The binder covers a mostly helical surface of its target, an RNA-binding protein from a Flavobacteriaceae bacterium. Hydrophobic side chains lie there among lysines, asparagines and acidic residues. The binder is a 118-residue nanobody, and both chains are numbered sequentially, without an antibody numbering scheme.

Target: MTKNYKIKKVSSVIKDIINQEQLIDGINNIKVINSWKKIVGKNIISYTTNMKFINGNLHIKLKSAPLRNELNFNKQNLLNEINEDLKEKIVKKIIFN

Starting nanobody: EVQLVESGGGLVQAGGSLRLSCAASGSKSRFILMRWYRQAPGKQRELVASINDEGFTYYVDSVKGRFTISRDNAENTLYLQMNSLKPEDTAVYYCWDFGLFRSSQTYWGQGTQVTVSS

A model of the two together, with the target as the first chain:
């Protein structure tokens, strides 16, 4: 009873924490991607082939090398713009591919 | 070949106002994501404000409430209205557009000098 109850009860609390973290990560993913779209506008989005936010890293894939290079040169400003738009420091790094 | 030309700078006393203009010299400029930067002597060029092709604006904290970025799509012109100017705003101001015509940051123009006396 006590050992199995303690193991199961701790496992249930850990599972609840993991599920809450997964939900928060999903919400942050949506918020970060929407903030990026809002900041850069529709023309830059039309050159974007993939976006993903994983572990604080915003990955942006672009089909224009000149645009990718311009954005990459300005990535620190873009990162600051996103985190200020979100009013918290969610994004740690922007990676352009 | 597209060139952005900044104008409207000058000498002004603290508390004064200036309106900077940025005009495109080519028919292929599209004003996609436009920005104002500034560079003070001995400092690196820093972002001041931006406006995208949907009208969303961003300002750095040091200029919020004092500067207004705007655009006129019919005239292909970008503006920066600068109010309540401070000596710390003294710099050369540059405009920039993330357009398909630029592949390098080496195309910065001459800028327009803003000098704010105390």
């Amino acid at each position: 009873m006590t050992k199995n109850y303690k193991i199961k009860k701790v496992s249930s609390v850990i599972k609840d924490i993991i599920n809450q973290e997964q939900l928060i990560d999903g919400i942050n993913n949506i918020k970060v991607i929407n903030s990026w779209k809002k900041i850069v506008g529709k023309n830059i989005i039309s050159y974007t082939t993939n976006m993903k936010f994983i572990n604080g890293n915003l990955h942006i894939k672009l089909k224009s090398a000149p645009l990718r290079n311009e954005l990459n040169f300005n990535k620190q400003n873009l990162l600051n713009e996103i985190n200020e738009d979100l009013k918290e420091k969610i994004v740690k790094k922007i990676i352009f591919n | 070949e597209v060139q952005l030309v900044e104008s409207g700078g000058g000498l002004v006393q603290a508390g004064g106002s200036l309106r900077l203009s940025c005009a495109a010299s080519g028919s292929k400029s599209r004003f996609i994501l436009m920005r104002w930067y500034r560079q003070a002597p001995g400092k690196q060029r820093e972002l001041v404000a931006s406006i995208n092709d949907e009208g969303f604006t961003y300002y750095v904290d040091s200029v919020k409430g004092r500067f207004t970025i705007s655009r006129d799509n019919a005239e292909n012109t970008l503006y920066l209205q600068m109010n309540s100017l401070k000596p710390e705003d003294t710099a050369v101001y540059y405009c920039w557009d993330f357009g398909l015509f630029r592949s390098s940051q080496t195309y910065w123009g001459q800028g327009t000098q803003v000098t704010v006396s105390s």

Every structure and binding outcome here was computed, not measured. Each variant was made from the best design up to that point, called the reference, and compared with it.

In the starting model, the binder's CDR1 residues I32 and L33 rested against target I44, while CDR2 followed the target from K38 to N43. Binder R35 and K64 formed salt bridges with target E81 and E84, respectively, and F98 in CDR3 lay against target E70, L71 and N74.

The first variant, E54Q+R102N, was predicted to bind less strongly than the starting design. In CDR2, E54 had hydrogen-bonded to the backbone of target K42; glutamine stayed beside that lysine but lost the bond. Position 102 in CDR3 made no lasting contact in either form. Removing a negative charge next to a lysine may have been the cost, and the start remained the reference.

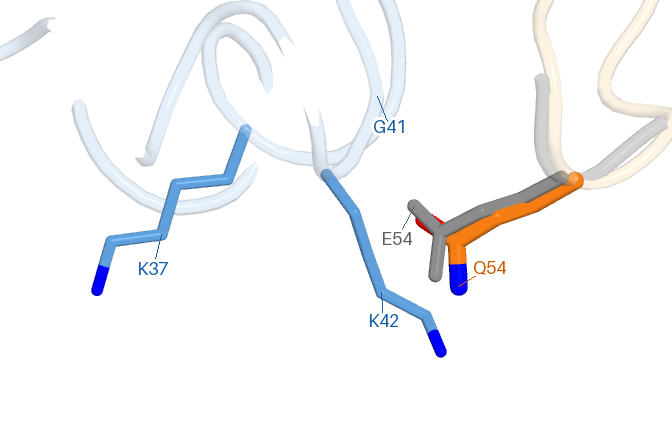
E54Q beside target K37, G41 and K42, with the old side chain gray, the new one orange and target residues blue. Dashes in these pictures mark polar contacts in a single prediction; some don't hold up in repeat predictions, and the text doesn't count them.

For S50H+D53H versus the reference, the prediction was much weaker binding. The variant could not be placed reliably on the target. In CDR2, S50 had only grazed target E81, but D53 had hydrogen-bonded to target K42 and N43. A bulkier, largely neutral histidine may have fitted that spot poorly.

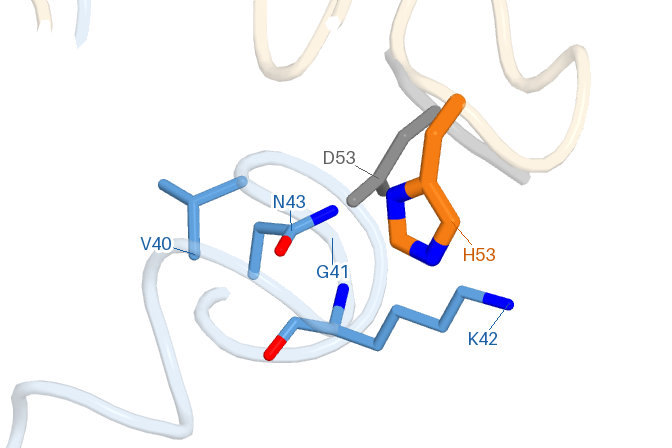
D53H laid onto the earlier pose, near target V40, G41, K42 and N43.

With Y58Q+Y59L+F98L present, the binder's hold was expected to loosen greatly, and no dependable binding position emerged. Three aromatic rings went at once: Y58 had lain against target E81 and E84, Y59 had brushed target E84, and F98 had covered target L71 and its neighbors. The result could not be assigned to any one of them.

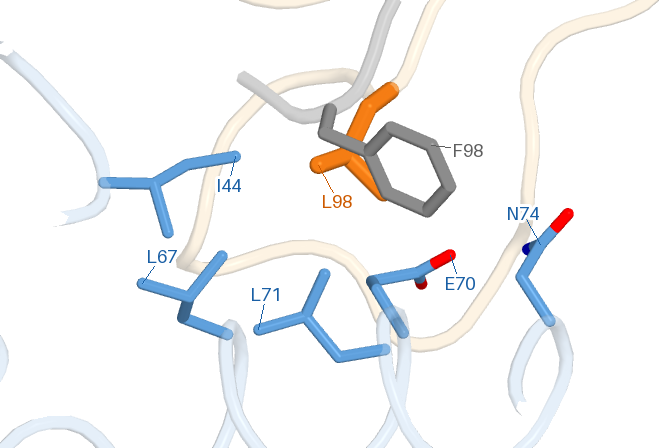
F98L with target I44, L67, E70, L71 and N74.

Following L100W+R102Y, the target was predicted to be bound less well. Neither CDR3 position had touched it steadily, and the variant's placement was uncertain, so the contacts offered no explanation. The starting design was kept.

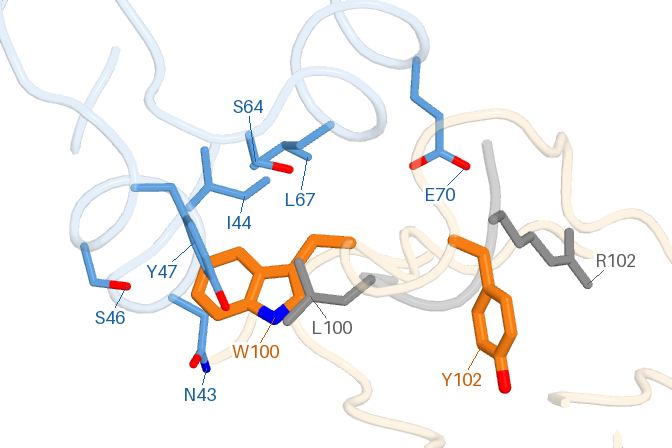
L100W+R102Y laid onto the earlier pose, near target N43, I44, Y47 and L67.

The I32A+F56Y variant seemed, by prediction, to bind more strongly, and it became the reference. Alanine in CDR1 kept contact with target N43 but gave up I44. Tyrosine in CDR2 lay against target K38 and I39 as phenylalanine had, preserving a ring suited to their nonpolar carbons. Binder N52 and D53 lost some contacts, so the gain had no evident structural explanation.

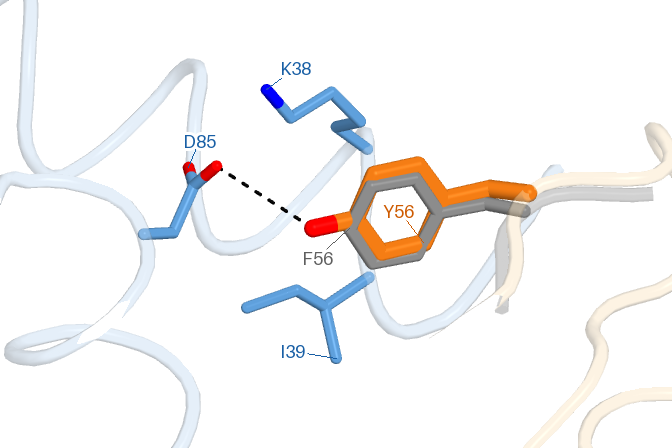
F56Y beside target K38, I39 and D85.

Against this reference, S50Q+S104G came out stronger in the calculation. The longer glutamine hydrogen-bonded to the backbone of target I39, and the backbone of G104 in CDR3 bonded to target Y47 and S64, perhaps helped by glycine's flexibility. The binder shifted: its framework residues Y37 and R45 engaged target E70, while its R35 lost the salt bridge to target E81. Both changes were carried forward.

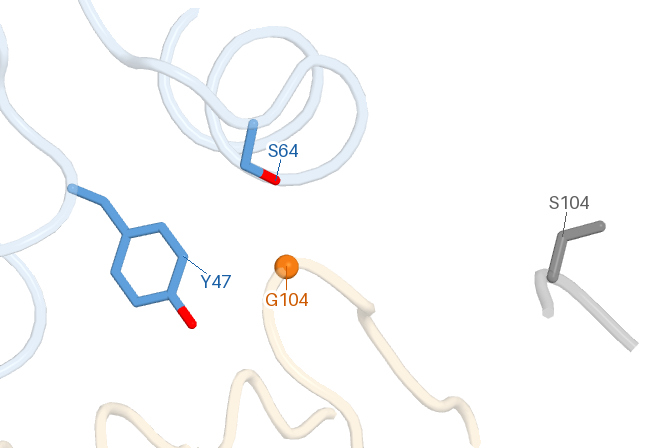
S104G near target Y47 and S64, with the old binder laid onto the new pose.

With F101V+S103E in CDR3, the modelled hold stayed about the same. Position 101 had no steady contact before or after. S103 had hydrogen-bonded to target Y47, which the glutamate only skimmed, suggesting that little depended on this bond. The reference was unchanged.

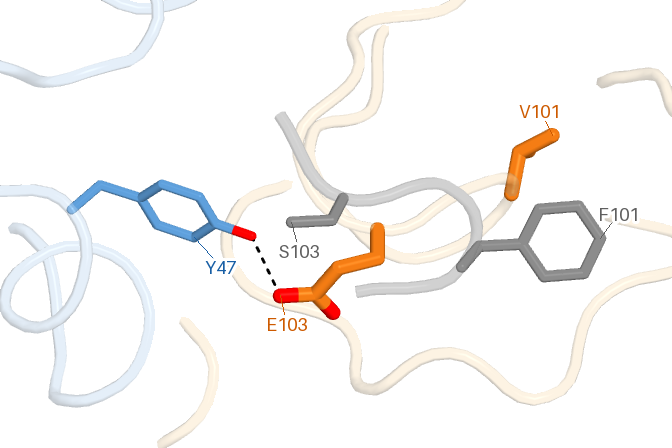
S103E and F101V with target Y47.

Following E54D+S103E, the target was predicted to be bound about as well as by the reference. E54 had by now formed a salt bridge with target K42, and the shorter aspartate preserved it. This time E103 both hydrogen-bonded to target Y47 and lay against it. Either acid appeared to serve at position 54, but the variant was not adopted.

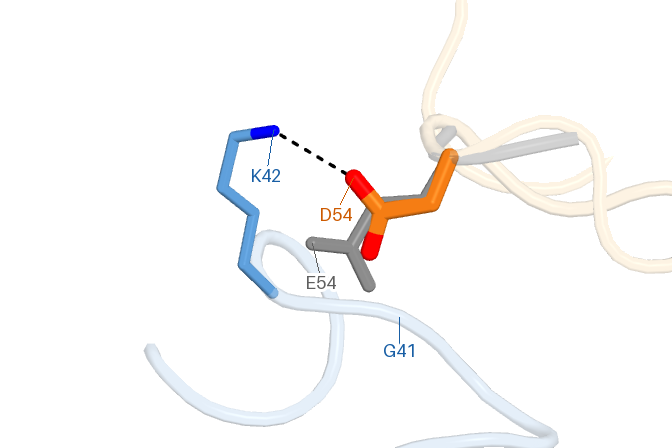
E54D beside target G41 and K42.

The N52D+F98M variant was predicted to bind far less strongly, with no trustworthy model of the complex. N52 had hydrogen-bonded to the backbone of target K38 and I39. Asparagine can donate hydrogen bonds to backbone carbonyls, whereas charged aspartate cannot, which may explain the loss. However, F98 also gave up a ring that had nestled among target I44, Y47, S64 and L67.

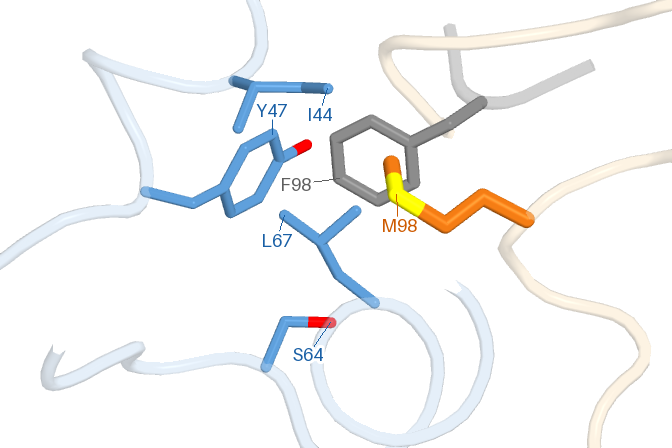
F98M with target I44, Y47, S64 and L67.

For E54D+F98L+S103E versus the reference, computed binding was stronger, and all three changes were kept. The binder shifted again. L98 settled against target L67 and E70, while E103 lay on target Y47 and made backbone hydrogen bonds with target S64 and L67. D54 held target K42 through both a salt bridge and a bond to its backbone. Binder R35 regained target E81, although binder Y37 lost target E70 and N74.

Because E54D+S103E alone had made little predicted difference, F98L was what tipped this combination; the smaller side chain may have let CDR3 reseat. The same change had appeared earlier in a poorly ranked variant, which shows why a change should be judged along with its companions.

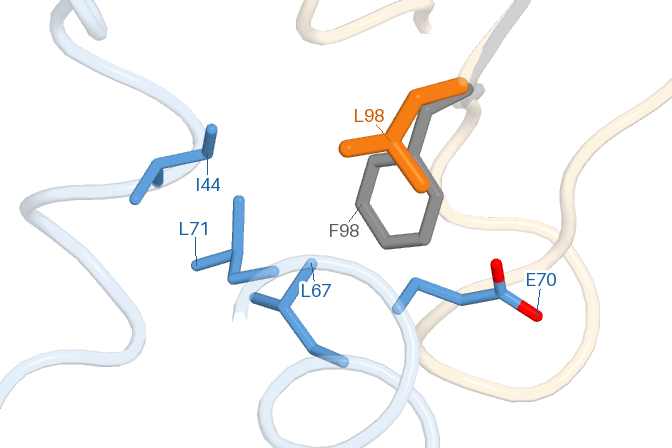
F98L near target I44, L67, E70 and L71, with the old binder laid onto the new pose.

Once R30Y+Y56T+L100M was present, the predicted hold loosened sharply and the binder's position became uncertain. R30 in CDR1 had scarcely reached target N43, and L100 had rested on target N43 and Y47. Y56 had covered target K38 and I39 and hydrogen-bonded to D85. Threonine was probably too short to do the same, though the other changes may have contributed.

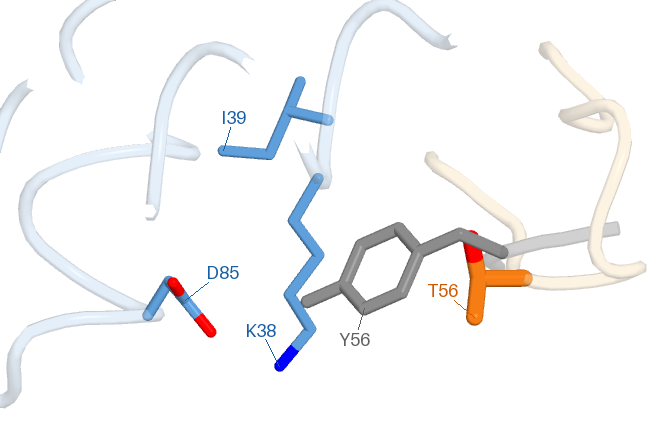
Y56T beside target K38, I39 and D85.

Following F31L+N52E+Y58Q, the target was expected to be bound far less well, and again no reliable complex formed. F31 in CDR1 had bonded to target N43 through its backbone. An acid once more replaced the N52 amide facing the target backbone, and glutamine once more replaced the Y58 ring over target E81 and E84. Either could have been costly.

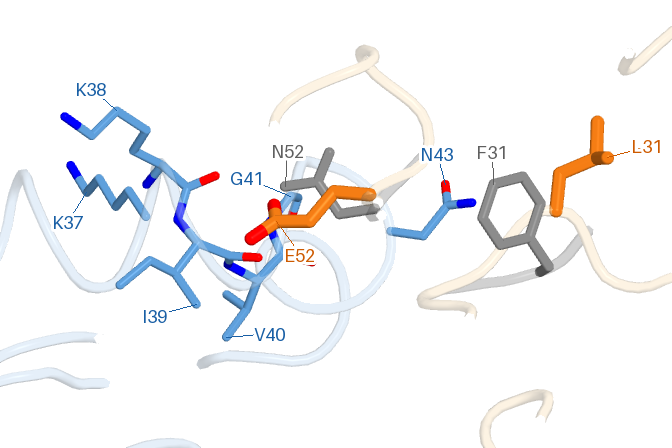
N52E and F31L laid onto the earlier pose, near target K38, I39, V40, G41 and N43.

The R30H+L98K+E103P variant appeared to bind far more weakly in the calculation, which left its placement unresolved. Position 30 had been peripheral, but lysine put a charge where L98 had met target L67. Proline, with its constrained backbone and missing amide hydrogen, could have disrupted the bonds E103 had made to target S64 and L67.

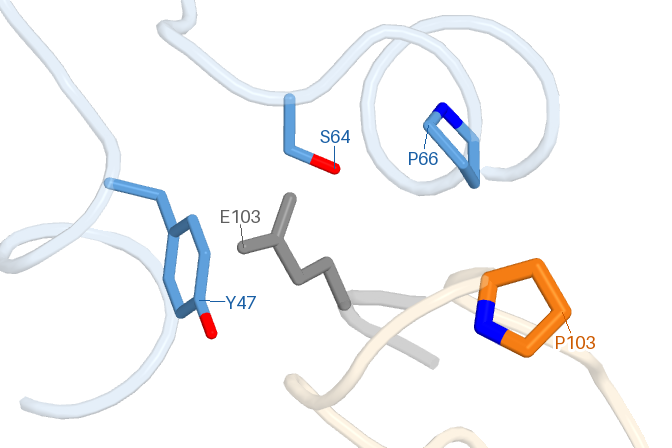
E103P laid onto the earlier pose, near target Y47, S64 and P66.

Compared with the reference, L33F+D54Q+Y58H was predicted to be weaker. F33 added target I39 to the V40 and I44 that leucine had touched. Q54, however, lost both the salt bridge and the hydrogen bond to target K42. H58 still bonded to target E84 but no longer lay against it, and binder R35 lost target E81. The extra hydrophobic contact apparently did not repay these losses.

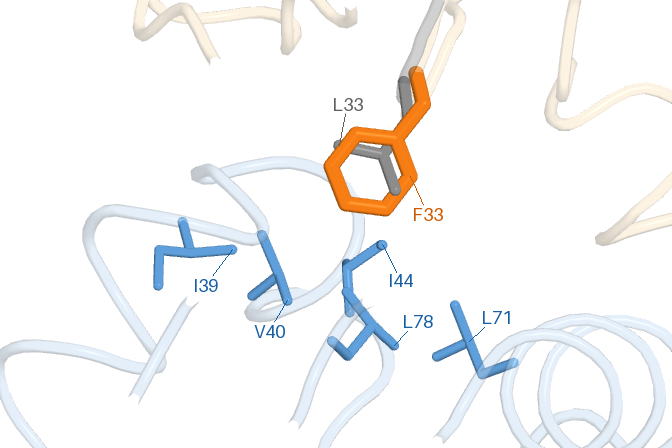
L33F among target I39, V40, I44, L71 and L78.

With L100M+G104N+T106F in CDR3, the modelled hold loosened greatly. M100 added target L67 to its contacts, and N104, replacing a glycine at the edge of the interface, reached target S64 and L67. But F106 lost threonine's hydrogen bond to target E70, and binder E103 lost its contacts with target Y47, S64 and L67. The larger side chains may have displaced the loop from a better arrangement.

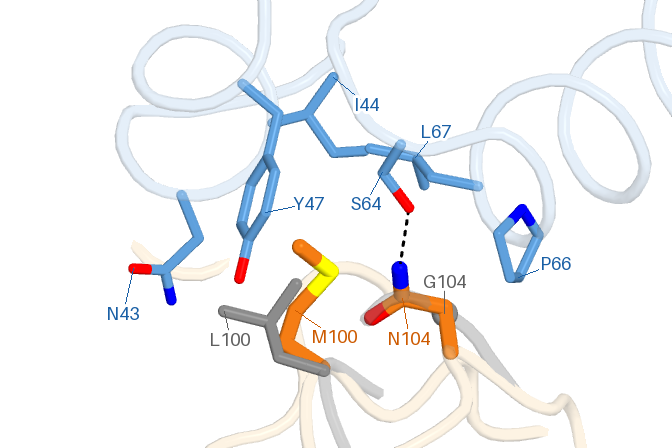
L100M and G104N with target N43, I44, Y47, S64, P66 and L67.

Following A32S+F101V, the target was predicted to be bound less well. V101 now met target N43, I44, Y47 and L67, where phenylalanine had made no lasting contact. Meanwhile S32 lost alanine's contact with target I44, binder L33 left target V40 and I44, and binder F31 lost its bond to target N43. CDR3 seemed to gain at the expense of CDR1, and the reference stood.

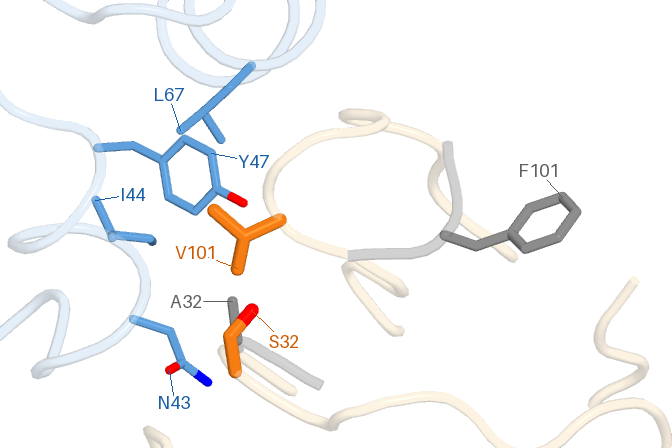
F101V and A32S near target N43, I44, Y47 and L67, with the old binder laid onto the new pose.

The K28I+Y59F+T106S variant was predicted to bind more strongly and became the reference. Position 28 in CDR1 stayed clear of the target, and position 59 still only brushed target E84. S106 kept a hydrogen bond to target E70 and added another through its backbone, while giving up threonine's close packing there. That was the clearest difference in contacts, but no variant tested it alone.

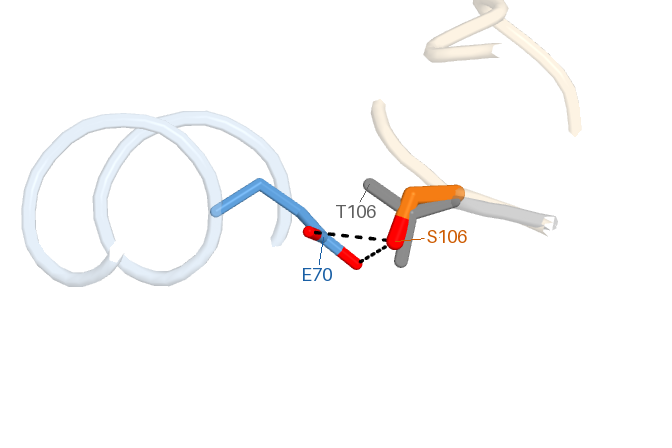
T106S beside target E70.

For L33R+Y56D+R102K versus the reference, computed binding was far weaker, with no dependable placement. The change at position 102, which had only skimmed target P66, was conservative. The others put charges where L33 had met target V40 and I44 and where Y56 had covered target K38 and I39. Burying charge against those nonpolar surfaces was probably unfavorable.

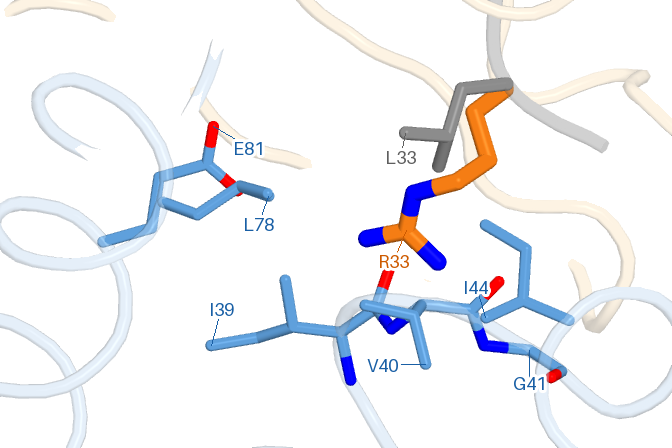
L33R laid onto the earlier pose, near target I39, V40, G41, I44, L78 and E81.

The best design overall therefore carried K28I+I32A+S50Q+E54D+F56Y+Y59F+F98L+S103E+S104G+T106S. It was predicted to bind far better than the start, and its interface was modelled with confidence.

Final nanobody: EVQLVESGGGLVQAGGSLRLSCAASGSISRFALMRWYRQAPGKQRELVAQINDDGYTYFVDSVKGRFTISRDNAENTLYLQMNSLKPEDTAVYYCWDLGLFREGQSYWGQGTQVTVSS

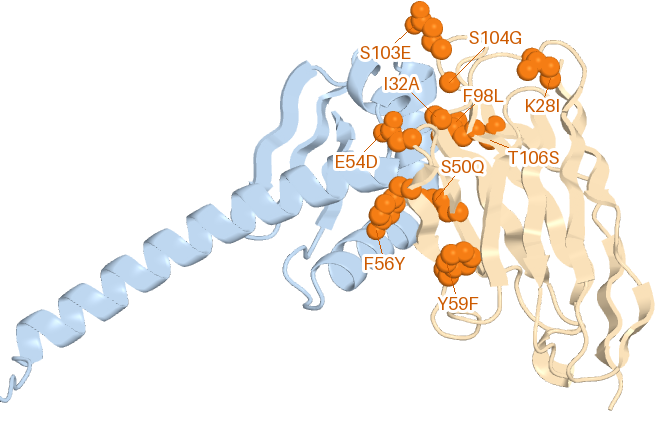
The final complex, with the target pale blue, the binder pale orange and side chains that differ from the start shown as orange spheres.

The predictions favored a binder that followed the target's K38 to N43 stretch closely, with an amide at binder position 52 to bond to the backbone, acids at 53 and 54 for target K42, and an aromatic ring at 56 over target K38 and I39. They favored compact nonpolar residues at binder positions 32 and 33 against target I44. Target E81 was met by binder R35 and Q50, and target E84 by binder Y58 and K64.

In CDR3, the predictions favored leucine at 98 against target L67 and at 100 against target Y47, glutamate at 103 with its backbone free to hydrogen-bond, glycine at 104, and a small hydroxyl side chain at 106 for target E70.

Because changes came in groups, the warnings remain inferences. The predictions argued against acids at binder position 52, losing the negative charge at 53 or 54, removing the ring at 56 or 58, charges at 33 or 98, proline at 103, and added CDR3 bulk that gained contacts while disturbing existing hydrogen bonds.